An exposed glutamate, flanked by other acidic side chains on a sheet of strands, marked the binding site on this phage tail protein from Gammaproteobacteria. A 63-residue minibinder laid its second helix across the sheet, while its first and third helices and a connecting loop met the margins. All structures and binding effects described here came from computation rather than measurement.

Target sequence: MTRGTDLTADIKANLELINPAAGYYTDLKGVFELRAAKDNQPMPFALLAWQDDATEKRGLRDAQRLRSYAVQGVFPSEAALADLEKFHFDVLRALGYGARVFGRPINAVIVGDSAEIEPAIDGSTKTTITITLEARYTEAYA

Starting binder: MTLAEEAEAAAQRTHDDVRANNFSAEERRRRFSIVYRLRYKADAYEKGELTARGVRKFLAEVS

Structure prediction before any mutation:
Amino acid sequence: MTRGTDLTADIKANLELINPAAGYYTDLKGVFELRAAKDNQPMPFALLAWQDDATEKRGLRDAQRLRSYAVQGVFPSEAALADLEKFHFDVLRALGYGARVFGRPINAVIVGDSAEIEPAIDGSTKTTITITLEARYTEAYA
Amino acid sequence: MTLAEEAEAAAQRTHDDVRANNFSAEERRRRFSIVYRLRYKADAYEKGELTARGVRKFLAEVS
């Protein structure tokens, strides 16, 4: 397994721990990589992907990489703003803030994040929040 | 070209712009958010979860 593959697996595993029994607010019904969610997937659920990974520093046998992940929370059209805010809090807690209490350590540094909410208007049947995360990690190439 | 293909093309152009320019960290994150949202909307449109009007409105907003 590459370290980049391990990083994605670690992020997914930490997100999959988001539920009230584990001390989170959101009762997250599933985490799916990119477009892998089933039709009629119970909500809320999360989509995990990255679409950019770039070298920051090159070494002889390794590179420090900056990878842009997105965690997209998909909610019913009638979801309250507070529910999306709690999901935003839960994701950041699971992946970077307080994770040692409830989640696994992530073998990378989260160096930046942002979030944008899109309510269910303009012909959409769902409310979404897109949380971007920039992860810095080192890959070994031999 | 279908509307989903238009949204995917806009996402790719946005990503290409980030690679071709030296944007600040905050601007990079904002643009990557647009990439992810365009791709989500393309998929939502194909699944019938977003209307053509909804896709076109977002395309206009990010152009």
């Amino acid at each position: 397994m590459t370290r980049g593959t391990d990083l994605t697996a670690d992020i997914k595993a930490n997100l999959e721990l988001i539920n009230p029994a584990a001390g989170y607010y959101t009762d997250l019904k599933g985490v799916f990589e990119l477009r892998a969610a089933k039709d009629n997937q119970p909500m809320p659920f999360a989509l995990l992907a990255w679409q950019d990974d770039a070298t920051e520093k090159r070494g002889l046998r390794d590179a420090q990489r900056l990878r842009s992940y997105a965690v997209q929370g998909v909610f019913p059209s009638e979801a309250a703003l507070a529910d999306l805010e709690k999901f935003h809090f839960d994701v950041l807690r699971a992946l970077g803030y307080g994770a040692r209490v409830f989640g696994r350590p992530i073998n990378a540094v989260i160096v930046g994040d942002s979030a944008e909410i899109e309510p269910a208007i303009d012909g959409s049947t769902k409310t979404t929040i897109t949380i971007t995360l920039e992860a810095r990690y080192t890959e070994a190439y031999a | 070209m279908t509307l989903a293909e238009e949204a995917e093309a806009a996402a790719q152009r946005t990503h290409d712009d980030v690679r071709a320019n030296n944007f600040s960290a905050e601007e990079r994150r904002r643009r990557f958010s647009i990439v992810y949202r365009l791709r989500y909307k393309a998929d939502a449109y194909e699944k019938g979860e977003l209307t053509a009007r909804g896709v076109r409105k977002f395309l206009a907003e990010v152009s």

Every mutation was made in the binder, and each mutant was compared with the working design, the best one found up to that point.

## Mutant 1: Phe32Tyr

The binder's Phe32, in the second helix, rested against the target's Asp52 and Ser68. With Phe32Tyr, predicted engagement was severely impaired, and the mutation was dropped. The complex could not be modelled reliably. Tyrosine differs only by a hydroxyl, so the site may have lacked room or a hydrogen-bond partner for that group.

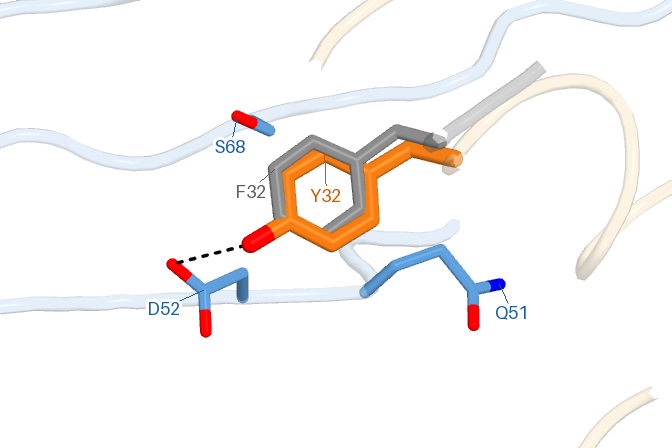
Phe32Tyr near the target's Gln51, Asp52 and Ser68, with the old side chain gray, the new one orange and target residues blue. Each close-up shows one of several predicted models, with close polar atoms joined by dashes; the discussion ignores those that don't recur across predictions.

## Mutant 2: Arg29Tyr, Lys57Gly, Phe58Tyr

Arg29, in the second helix, lay along the target's Gly112, Asp113 and Ser114 and formed a salt bridge with Glu134. In the third helix, Lys57 paired with the target's Asp122, and Phe58 grazed Glu118. This mutant was predicted to bind far worse and was discarded. No dependable arrangement emerged. Lost charge pairs or a helix loosened by glycine could have contributed, but the effects could not be separated.

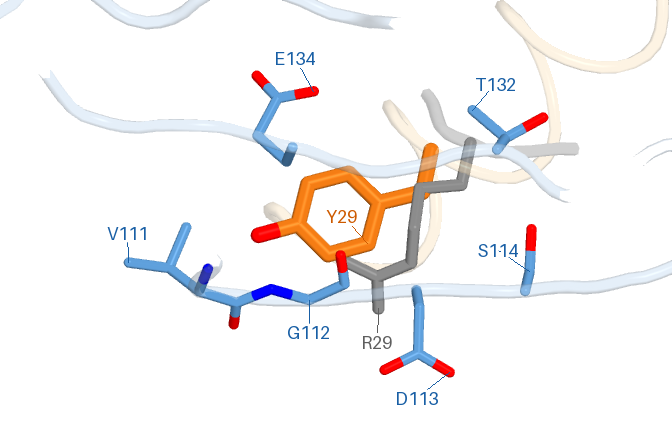
Arg29Tyr beside the target's Gly112, Asp113, Ser114 and Glu134.

## Mutant 3: Lys41Arg

Lys41, in the second helix, formed a salt bridge with the target's Glu118. In the working design, Lys41Arg appeared strongly unfavorable to predicted binding and was not kept. The binder's position became uncertain. Since the charge was preserved, arginine's broader, flatter tip may have fitted poorly where lysine's compact amine had sat.

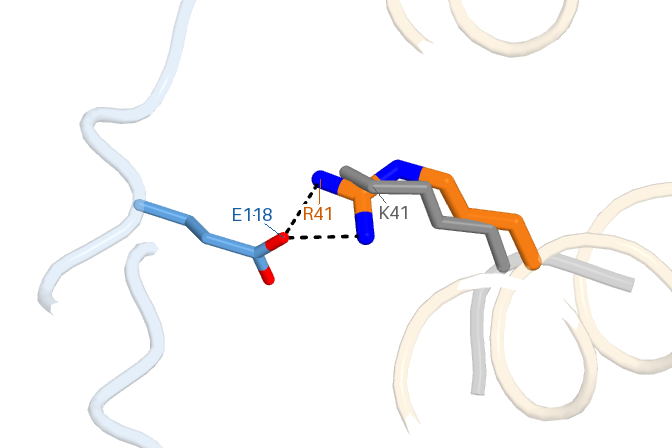
Lys41Arg and the target's Glu118.

## Mutant 4: Glu49His

Glu49, in the loop after the second helix, hydrogen-bonded through its backbone to the target's Thr125 and formed a salt bridge with Lys126. The prediction for Glu49His was far better, and this mutant became the working design.

Histidine kept the backbone bonds and gave up the salt bridge, lying instead against the target's Asp39 and Lys126. The binder's Lys47 gained a hydrogen bond to the backbone of target Ala37, its Tyr36 gained one to Ser68, and its Asp43 shifted from Arg35 to Leu34. Removing a negative charge near the target's Asp39 may have helped this end of the helix settle.

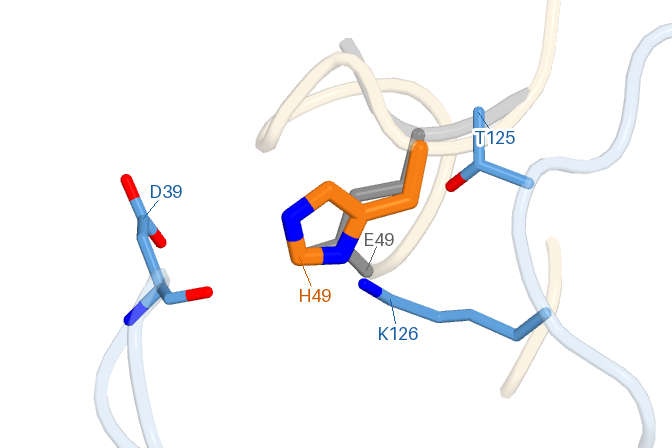
Glu49His among the target's Asp39, Thr125 and Lys126.

## Mutant 5: Ser33Phe, Tyr36Trp, Lys41Arg

Along the second helix, Ser33 brushed the target's Glu116, Thr130 and Thr132, and Lys41 paired with Glu118. Between them, Tyr36 covered the target's Ala49, Trp50, Gln51, Tyr69 and Ala70, with hydrogen bonds to Gln51, Ser68 and Gln72. The computed effect was a large loss of engagement, and the mutant was set aside. It had no well-defined binding position. The larger rings may have crowded the sheet, although Lys41Arg had been damaging by itself.

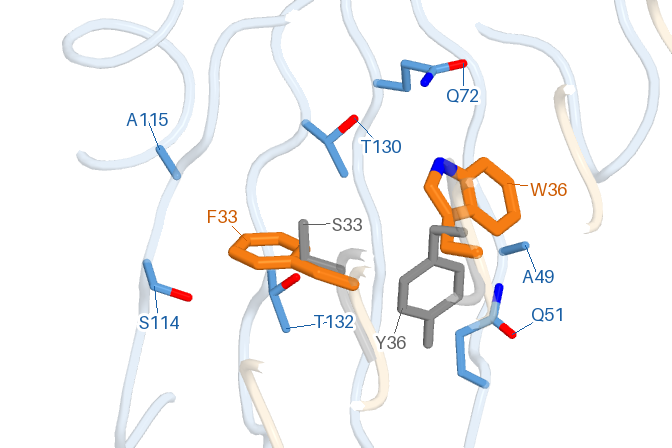
Tyr36Trp and Ser33Phe over the target's Ala49, Gln51, Gln72, Thr130 and Thr132.

## Mutant 6: Lys47Phe

Lys47, at the end of the second helix, hydrogen-bonded to the backbone of the target's Ala37 and leaned on Asp39. With Lys47Phe, engagement was expected to be greatly impaired, so lysine stayed. The new contacts could not be established. A phenyl ring offers neither a hydrogen-bond donor nor a positive charge, which probably suited this polar target loop poorly.

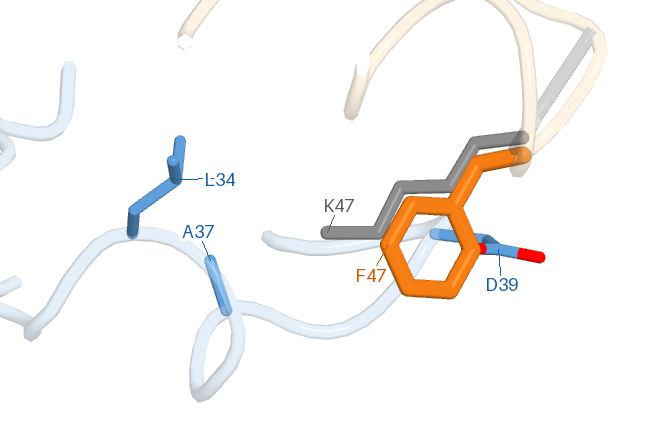
Lys47Phe laid onto the earlier design's pose, near the target's Leu34, Ala37 and Asp39.

## Mutant 7: Tyr40Leu

Tyr40, in the second helix, covered the target's Leu47, Val74 and Thr128, a comparatively nonpolar patch of the sheet. Tyr40Leu was rejected, with much weaker predicted binding. The model gave no trustworthy complex. Leucine is hydrophobic but shorter and branched, and it probably could not span the patch as the aromatic ring had.

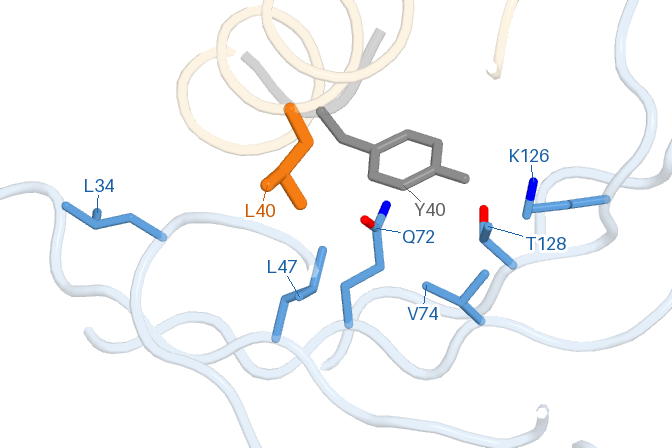
Tyr40Leu facing the target's Leu47, Val74 and Thr128.

## Mutant 8: Arg37Lys, Leu50Ala, Lys57Glu

Arg37, in the second helix, lay over the target's Thr130 and formed salt bridges with Glu116 and Glu118. Leu50, in the loop, touched the target's Ser124, and Lys57 paired with Asp122. Together the mutations appeared highly unfavorable to modelled binding and were abandoned. The interface was left unresolved. Repulsion between the new glutamate and the target's Asp122 was plausible, as was poorer contact from the two smaller side chains.

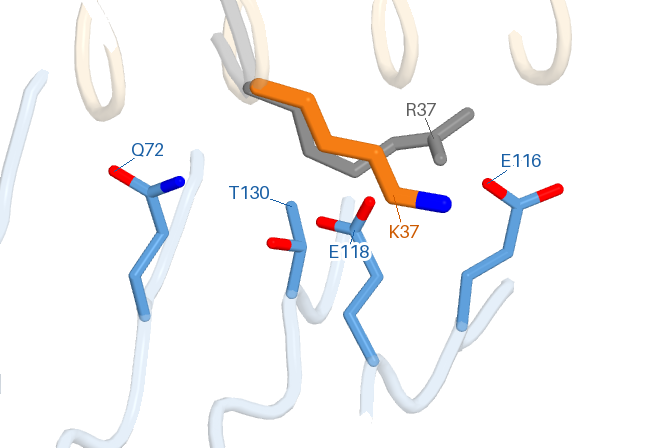
Arg37Lys laid onto the earlier design's pose, near the target's Glu116, Glu118 and Thr130.

## Mutant 9: Arg29His

Arg29 now stretched over the target's Gly112, Asp113, Ser114 and Thr132, still paired with Glu134. The prediction for Arg29His was far worse, and arginine remained. The binder could not be placed with confidence. A short side chain ending in a rigid ring may have been unable to follow the strand surface.

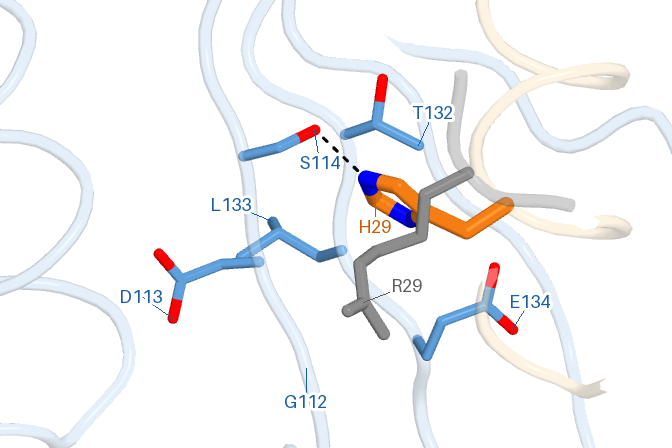
Arg29His beside the target's Gly112, Asp113, Ser114, Thr132 and Glu134.

## Mutant 10: Arg29Gln, Arg37Lys, Arg39Phe

These arginines all belonged to the second helix. Arg29 paired with the target's Glu134, Arg37 with Glu116 and Glu118, and Arg39 hydrogen-bonded to Gln51. Computed engagement fell sharply, and none of the mutations was retained. No reliable complex was obtained. Reduced positive charge against an acidic sheet was a possible cause, but no single mutation could be blamed.

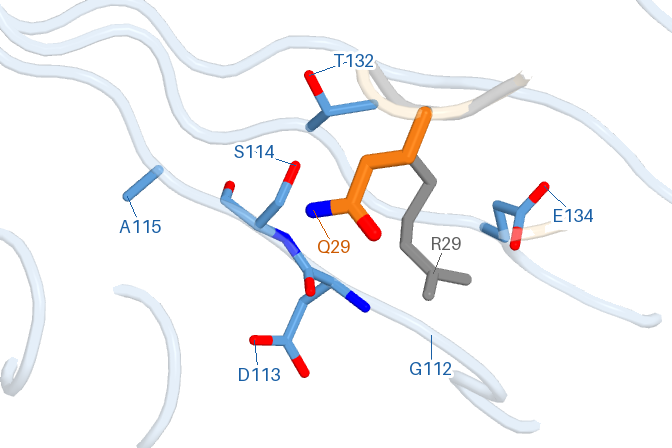
Arg29Gln laid onto the earlier design's pose, near the target's Gly112, Asp113, Ser114 and Glu134.

## Mutant 11: Lys47Asn

Lys47 reached the target's Asp39 and the backbone of Ala37. With Lys47Asn, predicted engagement was heavily impaired, and the working design stood.

Asparagine only skimmed the target's Asp39 and made no bond to Ala37. The binder's His49 gained a hydrogen bond to Asp39 and its Arg39 met target Arg35, but its Tyr36 lost the bond to Ser68, and Asp43 and Arg53 parted from target Leu34 and Asp122, respectively. Taken with Lys47Phe, this suggested that lysine's reach and charged tip mattered, and that polarity alone was insufficient.

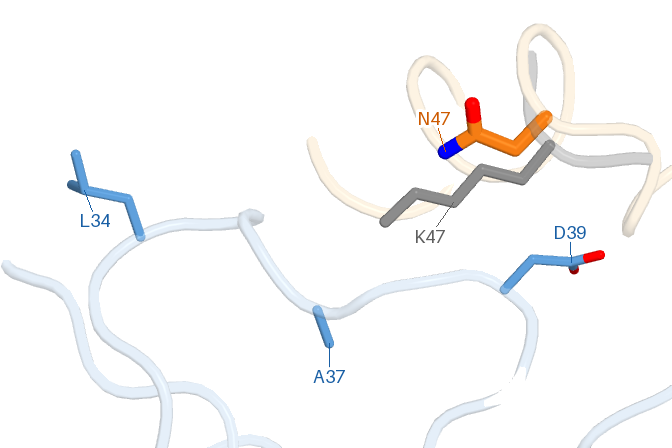
Lys47Asn near the target's Leu34, Ala37 and Asp39.

## Mutant 12: Ala25Met, Lys41Arg, Lys57Met

Ala25, early in the second helix, made only glancing contact with the target's Glu134, while Lys41 and Lys57 paired with Glu118 and Asp122. This mutant was expected to bind much less well and was dropped. Its placement was uncertain. Lys41Arg alone might have explained the loss, so little could be learned about either methionine.

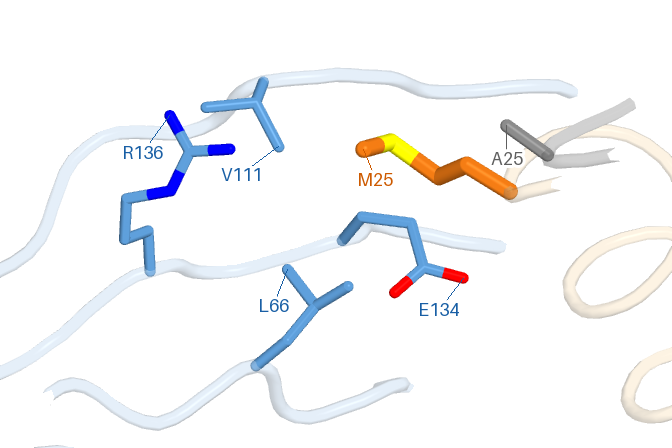
Ala25Met near the target's Leu66, Val111, Glu134 and Arg136.

## Mutant 13: Ala25Thr, Lys47Trp, His49Met

Ala25 sat at the fringe of the target's Glu134, Lys47 met Ala37 and Asp39, and His49 lay against Asp39 and Lys126 while bonding to Thr125. The combination appeared very unfavorable to predicted binding and was not adopted. No clear interface was modelled. The result agreed with earlier losses on replacing Lys47, though the other mutations may have contributed.

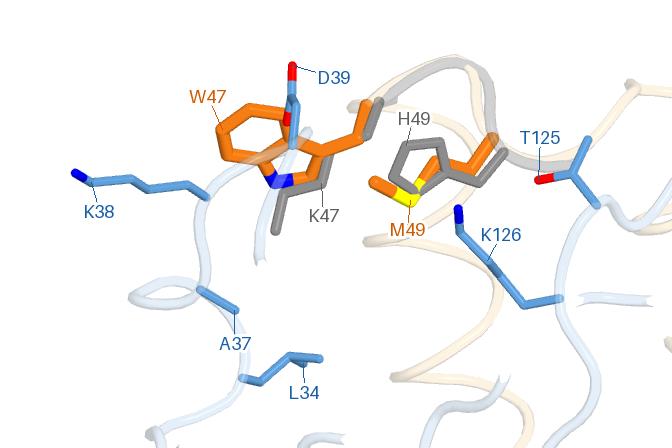
His49Met and Lys47Trp laid onto the earlier design's pose, near the target's Ala37, Asp39, Thr125 and Lys126.

## Mutant 14: Val35Lys

Val35, in the second helix, scarcely reached the target's Gln51. The prediction for Val35Lys was far worse, and valine was kept. The complex became poorly defined, which so marginal a contact did not explain. Valine may instead have supported the binder's own fold.

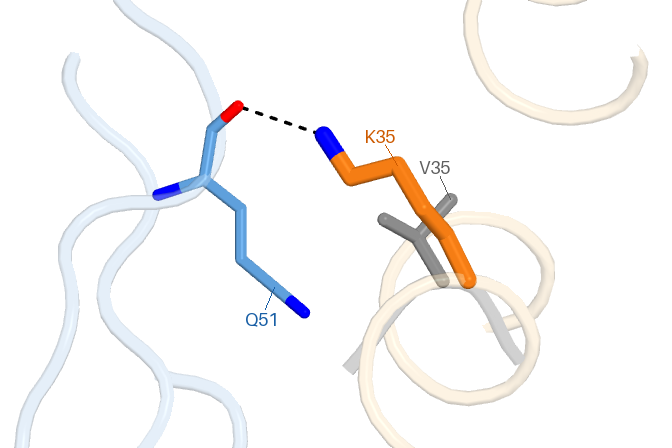
Val35Lys and the target's Gln51.

## Mutant 15: Arg29Met

Arg29 ran across the target's Gly112, Asp113, Ser114 and Thr132 to its salt bridge with Glu134. Computed engagement improved with Arg29Met, and the mutation entered the working design.

Methionine lay against the target's Gly112, Asp113, Thr132 and Glu134 without a salt bridge, and the binder's Arg28 lost its pairing with target Asp52. Charge at position 29 was thus apparently dispensable. A long, flexible chain with a nonpolar surface may have fitted the strands better than histidine, or than the tyrosine and glutamine tested only in combinations.

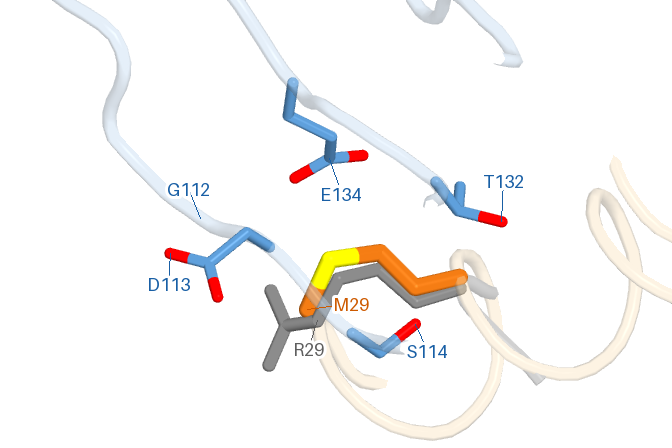
Arg29Met over the target's Gly112, Asp113, Ser114, Thr132 and Glu134.

## Mutant 16: Glu8Gln, Asp43His, His49Glu

Glu8, in the first helix, no longer had a stable target contact, and Asp43, in the second, just brushed the target's Leu34 and Arg35. His49 bonded to the target's Thr125 and lay against Asp39 and Lys126. Together these mutations enhanced predicted engagement, and all were carried forward.

Gln8 still had no consistent partner. His43 rested on the target's Leu34 and Arg35 and hydrogen-bonded to the latter. Glu49 kept the backbone bonds to Thr125 and restored the salt bridge with Lys126, while the binder's Lys47 gained one with target Asp39. Fuller contact with this target loop may have helped, but no mutation was isolated. Histidine's earlier advantage at position 49 may have depended on its neighbors, or its loss may have been outweighed here.

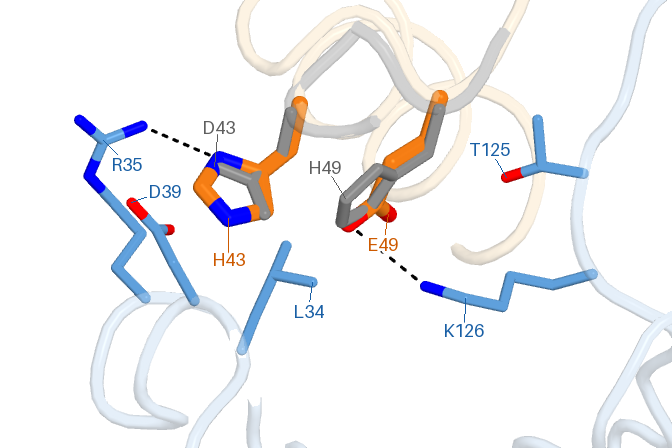
His49Glu and Asp43His among the target's Leu34, Arg35, Asp39, Thr125 and Lys126.

## Mutant 17: Tyr36Met, Lys41Pro, Leu50Arg

Tyr36 now covered the target's Ala49, Ala70, Gln72 and Thr130 and hydrogen-bonded to Gln72. Lys41 paired with the target's Glu118, and Leu50 touched Ser124. The mutant was predicted to bind far more weakly and was discarded. No credible complex resulted. Proline removed the charge and probably distorted the helix, while methionine gave up a central ring, though their separate costs were unknown.

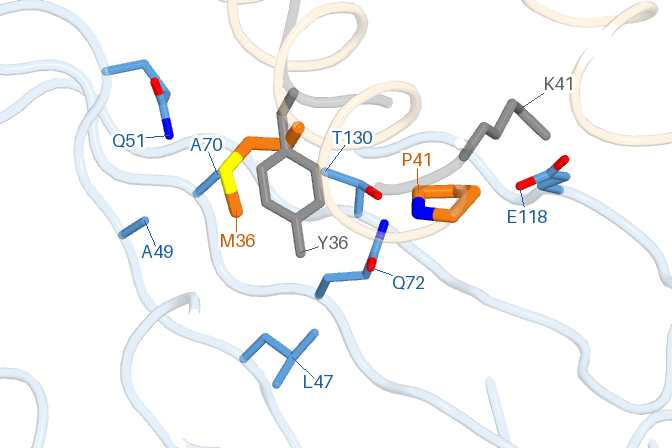
Tyr36Met and Lys41Pro facing the target's Ala49, Ala70, Gln72, Glu118 and Thr130.

## What the target favored

Mutant 16 was the best design overall, with a confidently modelled interface and far better predicted binding than the start. It carried Glu8Gln, Arg29Met and Asp43His, position 49 having returned to glutamate.

Final binder: MTLAEEAQAAAQRTHDDVRANNFSAEERMRRFSIVYRLRYKAHAYEKGELTARGVRKFLAEVS

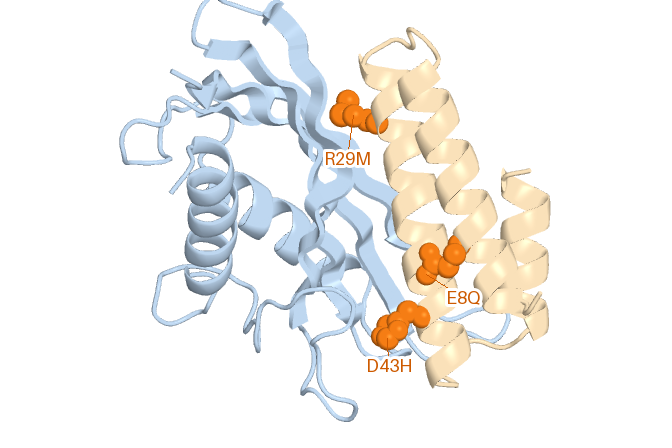
The final complex, with the target pale blue, the binder pale orange and side chains that differ from the start as orange spheres.

The predictions favored an aromatic stripe on the binder's second helix: Phe32 against the target's Asp52 and Ser68, Tyr36 over Ala49, Ala70 and Gln72, and Tyr40 on Leu47 and Thr128. Beside it, position 29 did best with flexible, nonpolar methionine.

Around this center, the favored design met acidic residues with long, basic side chains. The binder's Arg19 paired with target Asp52, Arg28 with Glu134, Arg37 and Lys41 with Glu118, Lys47 with Asp39, and Lys57 with Asp122. Of these, the lysines at 41 and 47 had the support of single mutations. At the edge, the binder's His43 and Glu46 engaged target Arg35, and the backbones of its residues 49 and 51 bonded to Thr125 and Gly123. Position 49 accommodated histidine or glutamate.

The predictions argued against a hydroxyl on the binder's Phe32, leucine in place of Tyr40, histidine at 29, lysine at 35, and short or aromatic replacements for Lys47. Even arginine for Lys41 was disfavored, suggesting that this target required the proper shape as well as complementary charge.